The binder, a nanobody, covered a patch of loops, strand edges and helix faces on a GIY-YIG nuclease family protein from Vibrio, possibly a single domain of it. The patch mixed charged side chains with hydrophobic ones. All structures and outcomes here were model predictions, and none was checked by experiment.

Target sequence: MRFSDILDIFEREFKPLLGKFCHYNLSVQEAIDTQDDYIWHPGVYVWFHPKDGVLRVGRSLSNSRKRSLEHVGHNTGGLIKEYAQDSETRIFLFNVKDISDYHWVASLEIYFENELNPVLKAGRQG

Starting binder: DVQLVESGGGLVQPGGSLRLSCAASESDFSEYGNAWYRQGPGEQRELVAVILSSGRLEYADSVKGRFTISRDNAKNMVYLLMSNLRPEDTAVYYCNRPDGGPWGQGTQVTVSS

Co-folded model of the target and the binder:
Amino acid sequence: MRFSDILDIFEREFKPLLGKFCHYNLSVQEAIDTQDDYIWHPGVYVWFHPKDGVLRVGRSLSNSRKRSLEHVGHNTGGLIKEYAQDSETRIFLFNVKDISDYHWVASLEIYFENELNPVLKAGRQG
Amino acid sequence: DVQLVESGGGLVQPGGSLRLSCAASESDFSEYGNAWYRQGPGEQRELVAVILSSGRLEYADSVKGRFTISRDNAKNMVYLLMSNLRPEDTAVYYCNRPDGGPWGQGTQVTVSS
Repeated sequence: MRFSDILDIFEREFKPLLGKFCHYNLSVQEAIDTQDDYIWHPGVYVWFHPKDGVLRVGRSLSNSRKRSLEHVGHNTGGLIKEYAQDSETRIFLFNVKDISDYHWVASLEIYFENELNPVLKAGRQG
Repeated sequence: DVQLVESGGGLVQPGGSLRLSCAASESDFSEYGNAWYRQGPGEQRELVAVILSSGRLEYADSVKGRFTISRDNAKNMVYLLMSNLRPEDTAVYYCNRPDGGPWGQGTQVTVSS
């Protein structure tokens, strides 16, 4: 699975809404450092590793980049922290351009949870 | 392309055990994560157990303590040992890599009294 496969899945159901979203494909360092107009927006985040696939899907109704990075320190018991040190690890963001469109973020997160089968989905440790 | 072949399914009584097997032909099999999924009638496919490329194991809450995933790297085999089986474990079981790929036919597990 590659980022382009996730884009195909996104477009399959969200085609009428493509213009409302932007997406990012970032290393962990790029997720920390990137300065872009929409990087601070509501969105869906996806932690990905080429050898293990989709690790975690989540959302923030305020700041997807910030929420995705919180898993490094506090929220996941160390697995994401280990992957954050791996240079092949990717963070994908699917953010709305208009912050008032945050309701589409909720729908997308549910859709991705069901389609991408994240490693941490069913067991979410609790 | 990767070919993953599931076997070992069958009909068992509640409380019984089965061991599922997944055979792969690729020589780099052990470098990737490996996982078992299941799909009941009319349900979405769900992750059951995974062995990550790091060697870490993760399980769905519904199977923790009852199922064990393991891997034999010399034979390119992944196993799912299922114990204390319940009717809700009835499904077609698939192995795949967590990074995706074509789904095989799977192996049917039926738990019925």

Residues were numbered sequentially along each chain, not by an antibody scheme. At the start, the binder's Tyr32 and Gly33 in CDR1 met the target's Lys51 and Asp52, CDR2 reached across to target Leu79 and Val119, and CDR3 touched target Met1 and Asp52. Each step mutated the running best and was compared with it.

Glu58Tyr, in CDR2, left a binder predicted to be weaker. The glutamate had rested against target Val119. The tyrosine variant could not be placed reliably on the target, so no contacts explained the loss, and the starting design stayed.

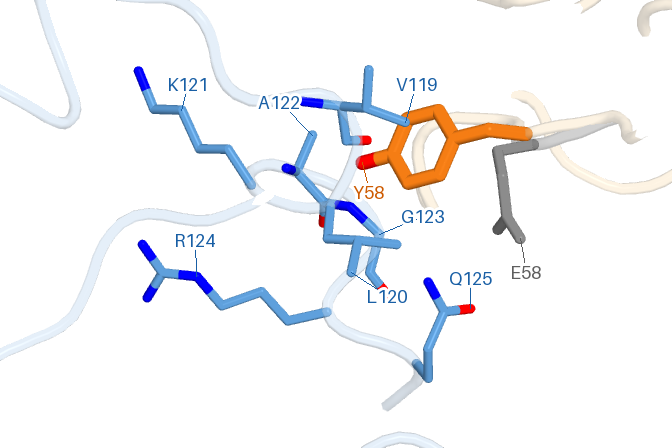
Glu58Tyr overlaid on the earlier pose near target Val119 and Leu120, with the old side chain gray, the new one orange and target residues blue. These views use one predicted model apiece and draw its polar contacts as dashes; the description keeps to bonds found in a majority of the models.

With Leu52Tyr in CDR2 and Pro98Gln in CDR3, the predicted result was a large loss of binding. Binder Leu52 had sat against target Asp52, Leu79 and Val119, and binder Pro98 against that same aspartate. The variant's position was uncertain, neither mutation could be singled out, and both were dropped.

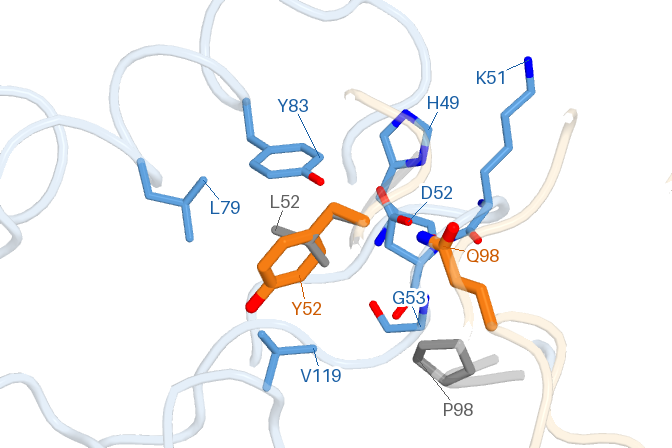
Leu52Tyr and Pro98Gln overlaid on the earlier pose near target Asp52, Leu79 and Val119.

For Leu52Lys with Ser54Leu, both in CDR2, the model expected much looser binding. Binder Ser54 had made no lasting contact, and the variant found no dependable placement. A charge may have been unwelcome between target Leu79 and Val119, though the pair, both discarded, could not prove that.

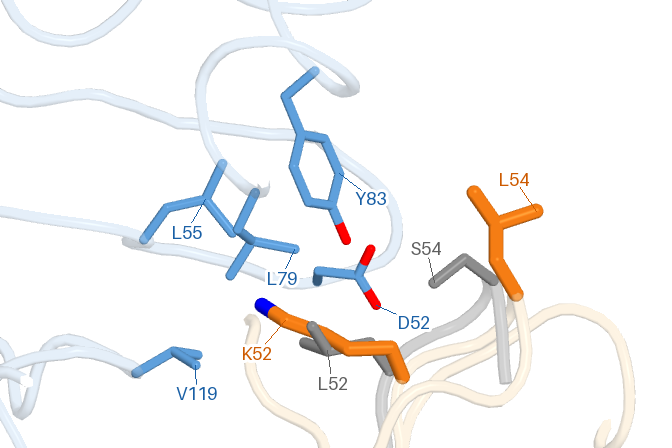
Leu52Lys and Ser54Leu overlaid on the earlier pose near target Asp52, Leu79 and Val119.

Ser54Lys gave a stronger binder in the model. Where the serine had been idle, the lysine lay along target Glu82 and Tyr83 and formed a salt bridge with Asp86. A long, positive side chain plausibly suited this acidic stretch, even though the binder's framework Leu47 let go of target Val119. This became the running best.

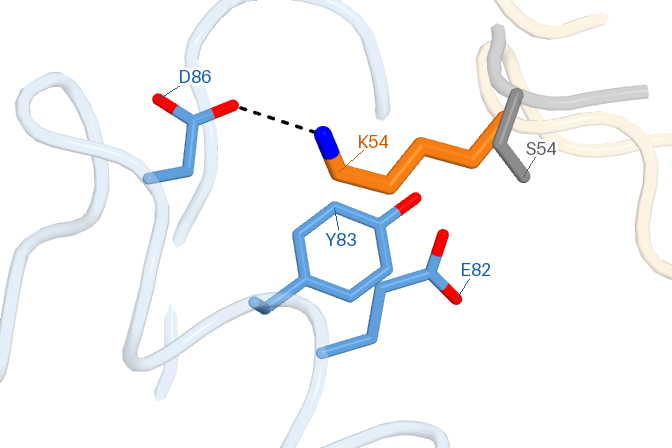
Ser54Lys with target Glu82, Tyr83 and Asp86.

Adding Glu31Ser in CDR1 and Arg56His in CDR2 brought a predicted improvement in binding. The binder's salt bridge from Glu31 to target Lys51 gave way to a glancing touch. Binder Arg56 had formed a salt bridge with target Glu82 and a hydrogen bond to the Gly77 backbone; histidine instead hydrogen-bonded to Glu82 and kept the contact with Leu79. Giving up salt bridges did not obviously explain a gain, and neither mutation could claim it alone. Both were carried forward.

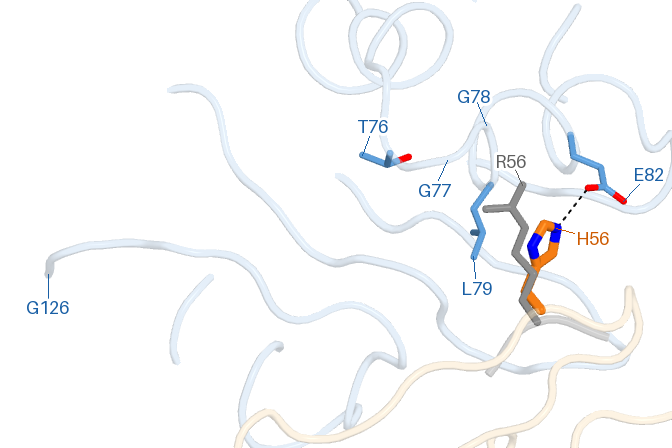
Arg56His with target Gly77, Leu79 and Glu82.

With Glu58Tyr and the CDR3 mutation Asp99Asn, the binder was expected to hold about as tightly as the running best. The tyrosine kept the glutamate's contacts with target Val119 and Leu120 and added Leu79, while binder position 99 only grazed the target before and after. The extra contact brought no net benefit, and neither mutation was kept.

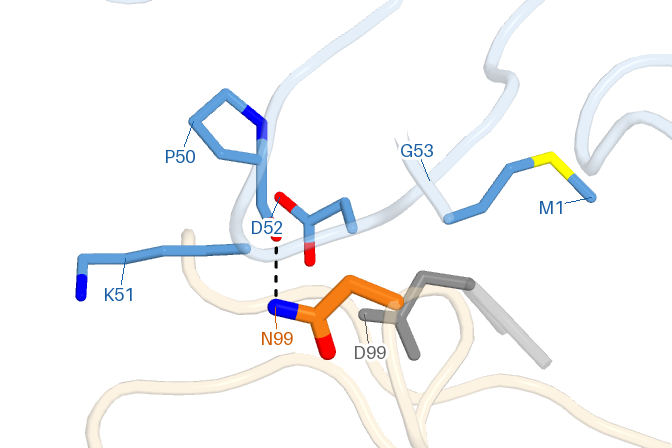
Asp99Asn with target Met1, Pro50, Asp52 and Gly53.

Leu52Tyr with Glu58Gln made a far weaker binder by prediction, and both were rejected. The tyrosine kept target Leu79 and Val119 but traded Asp52 for Leu55, and the glutamine only brushed Val119 and Leu120. Despite new contacts elsewhere, binder Gly33 lost its backbone hydrogen bond to target Asp52, suggesting that the ring might have shifted the fit.

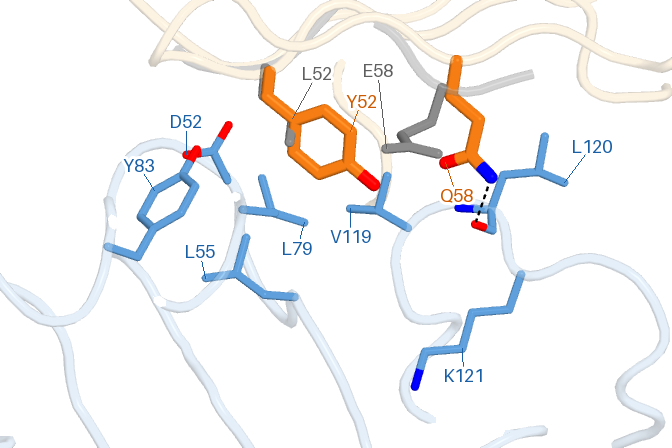
Leu52Tyr and Glu58Gln with target Asp52, Leu55, Leu79, Val119 and Leu120.

Taking on Asp99Glu produced essentially no change in computed binding. Where the aspartate had skimmed the surface, the longer glutamate residue hydrogen-bonded to the backbone of target Met1 and lay against Lys51 and Asp52. A chain terminus is often mobile, which may have limited the value of those bonds. The binder retained Asp99.

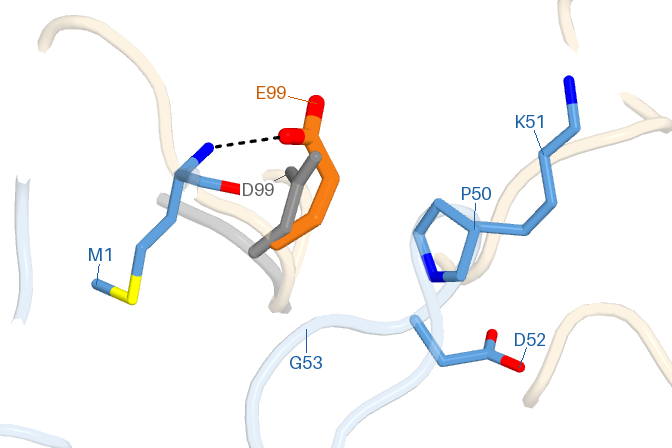
Asp99Glu with target Met1, Lys51 and Asp52.

For Leu52His, the prediction was looser binding. Histidine still met target Leu79 and Val119, but reached Leu120 in place of Asp52. Binder Gly33 again lost its bond to target Asp52, and new framework contacts from binder Tyr37 and Leu47 did not compensate. This lone mutation suggested that a flat, polar ring fitted less well than leucine, which stayed.

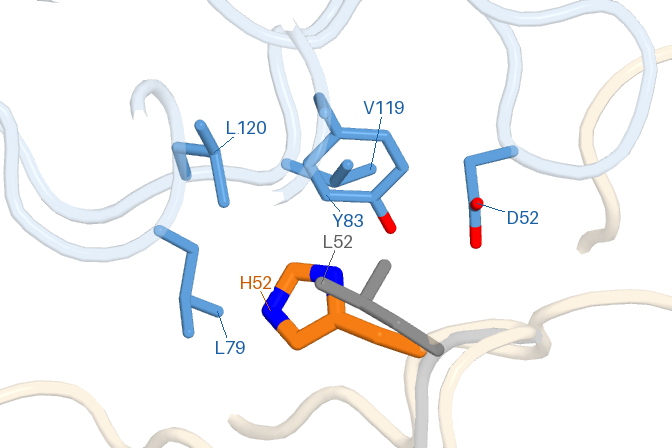
Leu52His with target Asp52, Leu79, Val119 and Leu120.

Ser31His with Leu52Phe left a weaker predicted binder and was set aside. Binder position 31 remained on the fringe of target Lys51. Phenylalanine kept the leucine's partners and added target Leu55, Tyr83 and Leu120, while binder Glu58 lost Leu120. If the phenylalanine was responsible, shape probably mattered more here than hydrophobic bulk.

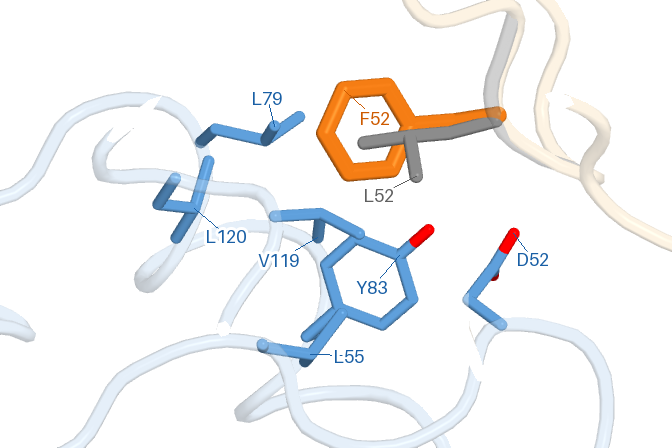
Leu52Phe with target Asp52, Leu55, Leu79, Tyr83, Val119 and Leu120.

Introducing Ser31Trp and Tyr32Trp into CDR1 meant a modelled loss of binding. Binder Trp31 hardly reached target Lys51, and Trp32 leaned on it just as the tyrosine had. The larger rings found no new partners, but the contacts did not show why they did harm. Neither was adopted.

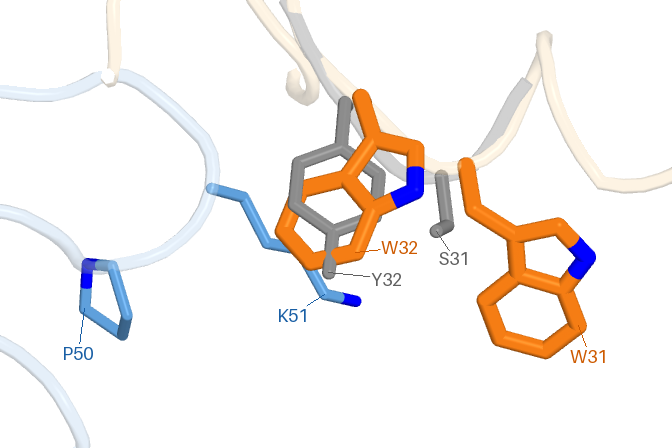
Ser31Trp and Tyr32Trp with target Pro50 and Lys51.

With Lys54Gly and Pro98Arg, the binder was predicted to grip more tightly. Glycine surrendered all of the lysine's contacts, including the salt bridge to target Asp86. The arginine kept the proline's contact with target Asp52 and added hydrogen bonds to the backbone of Asp52, Val54 and Asn117, while binder Leu47 settled against Asn117. Arginine's branched tip can donate to several backbone carbonyls, making it the likelier contributor, although this step did not separate the mutations. The pair became the running best.

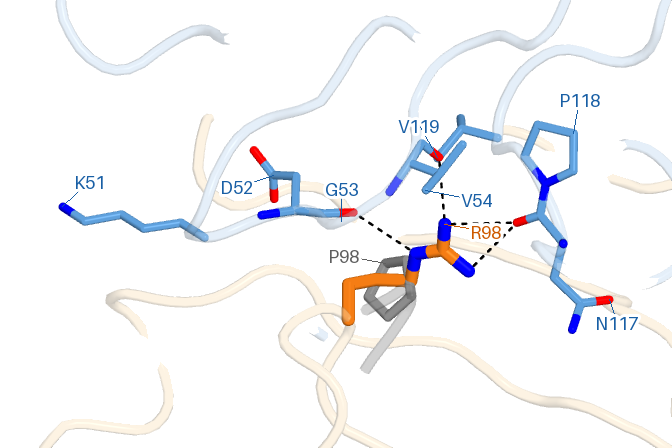
Pro98Arg with target Asp52, Val54 and Asn117.

Glu58Tyr with Arg98Pro yielded a much weaker binder in the model. The tyrosine exchanged target Val119 for Leu79, and the proline merely touched Val119, with the arginine's hydrogen bonds gone. Binder Asp99 also lost its backbone bond to target Met1. Either mutation could have contributed, and neither was kept.

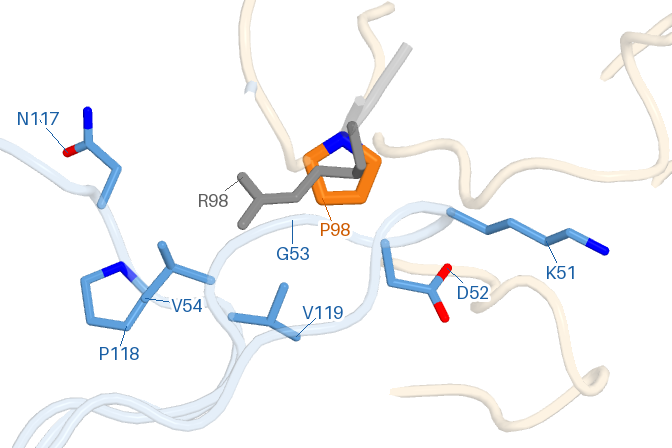
Arg98Pro with target Asp52, Val54, Asn117 and Val119.

The predicted result of Ser53Phe in CDR2 with Gly100Thr in CDR3 was a steep loss of binding. Phenylalanine added contacts with target His49 and Tyr83 and preserved the backbone bond to Asp52, but lacked the hydroxyl through which serine also bonded to that aspartate. Binder position 100 stayed at the edge of target Met1. The missing hydroxyl was a plausible cause, though threonine could also have constrained CDR3. Both were dropped.

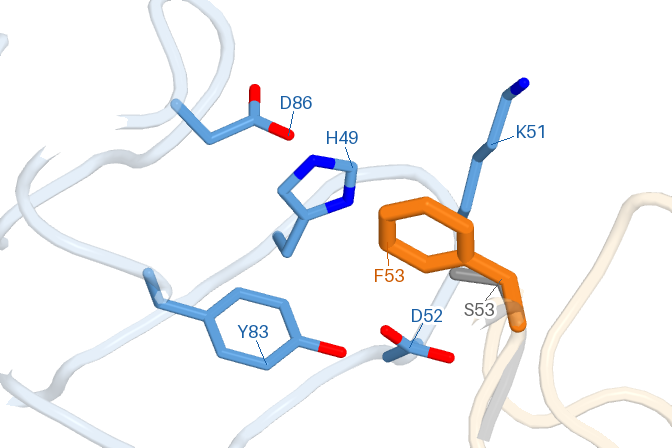
Ser53Phe with target His49, Lys51, Asp52 and Tyr83.

For Arg98Pro alone, the model expected far looser binding. Proline touched target Asp52 and Val119 but could donate no hydrogen bonds. Binder Leu47, Leu52 and Glu58 also lost hold of target Asn117, Leu79 and Val119, respectively. This isolated the arginine's value and suggested that it steadied the wider interface, so it stayed.

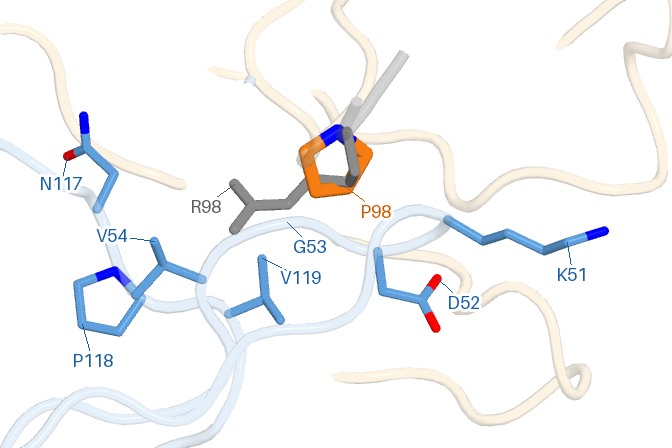
Arg98Pro with target Asp52, Val54, Asn117 and Val119.

Ser53Thr left a binder predicted to be about equally good. Threonine retained the serine's contact with target Lys51 and its backbone and side-chain hydrogen bonds to Asp52, consistent with the hydroxyl being what mattered. Its extra methyl group offered no clear gain, and serine remained.

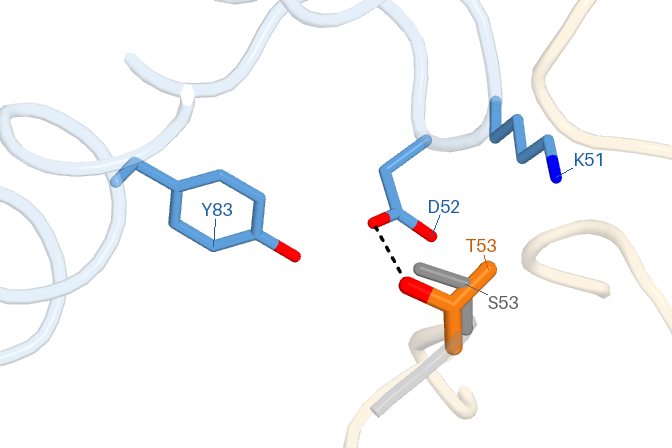
Ser53Thr with target Lys51, Asp52 and Tyr83.

The overall best was the design reached with Lys54Gly and Pro98Arg, which differed from the start by Glu31Ser, Ser54Gly, Arg56His and Pro98Arg. It was predicted to bind far better than the starting design, with moderate confidence in the modelled interface.

Final binder: DVQLVESGGGLVQPGGSLRLSCAASESDFSSYGNAWYRQGPGEQRELVAVILSGGHLEYADSVKGRFTISRDNAKNMVYLLMSNLRPEDTAVYYCNRRDGGPWGQGTQVTVSS

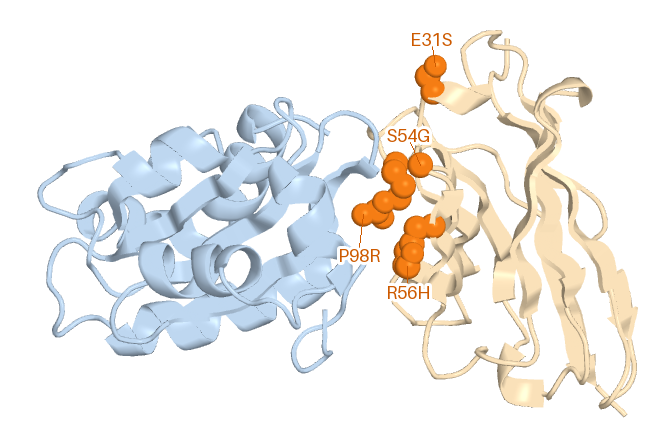
The final complex, with the target pale blue, the binder pale orange and side chains that differ from the start as orange spheres.

The predictions favored a binder built around the target's Lys51 and Asp52. Binder Tyr32 lay against the lysine, the Gly33 backbone bonded to both, and a small hydroxyl side chain at position 53, serine or threonine, bonded to the aspartate. The best-supported gain was arginine at binder position 98, reaching the backbone of target Asp52, Val54 and Asn117. On the hydrophobic side, the model preferred leucine at binder position 52 against target Leu79 and Val119, flanked by His56 and Glu58. Lysine at binder position 54 helped relative to serine, but the best design did without it.

The predictions argued against rings or lysine at binder position 52, proline at 98, phenylalanine at 53 and paired tryptophans in CDR1, although several of these were only tried alongside other mutations. Tyrosine at 58 and substitutions at 99 brought no advantage. Extra contacts from bigger side chains were often not rewarded, and the favored design kept a close fit and its hydrogen bonds around target Asp52.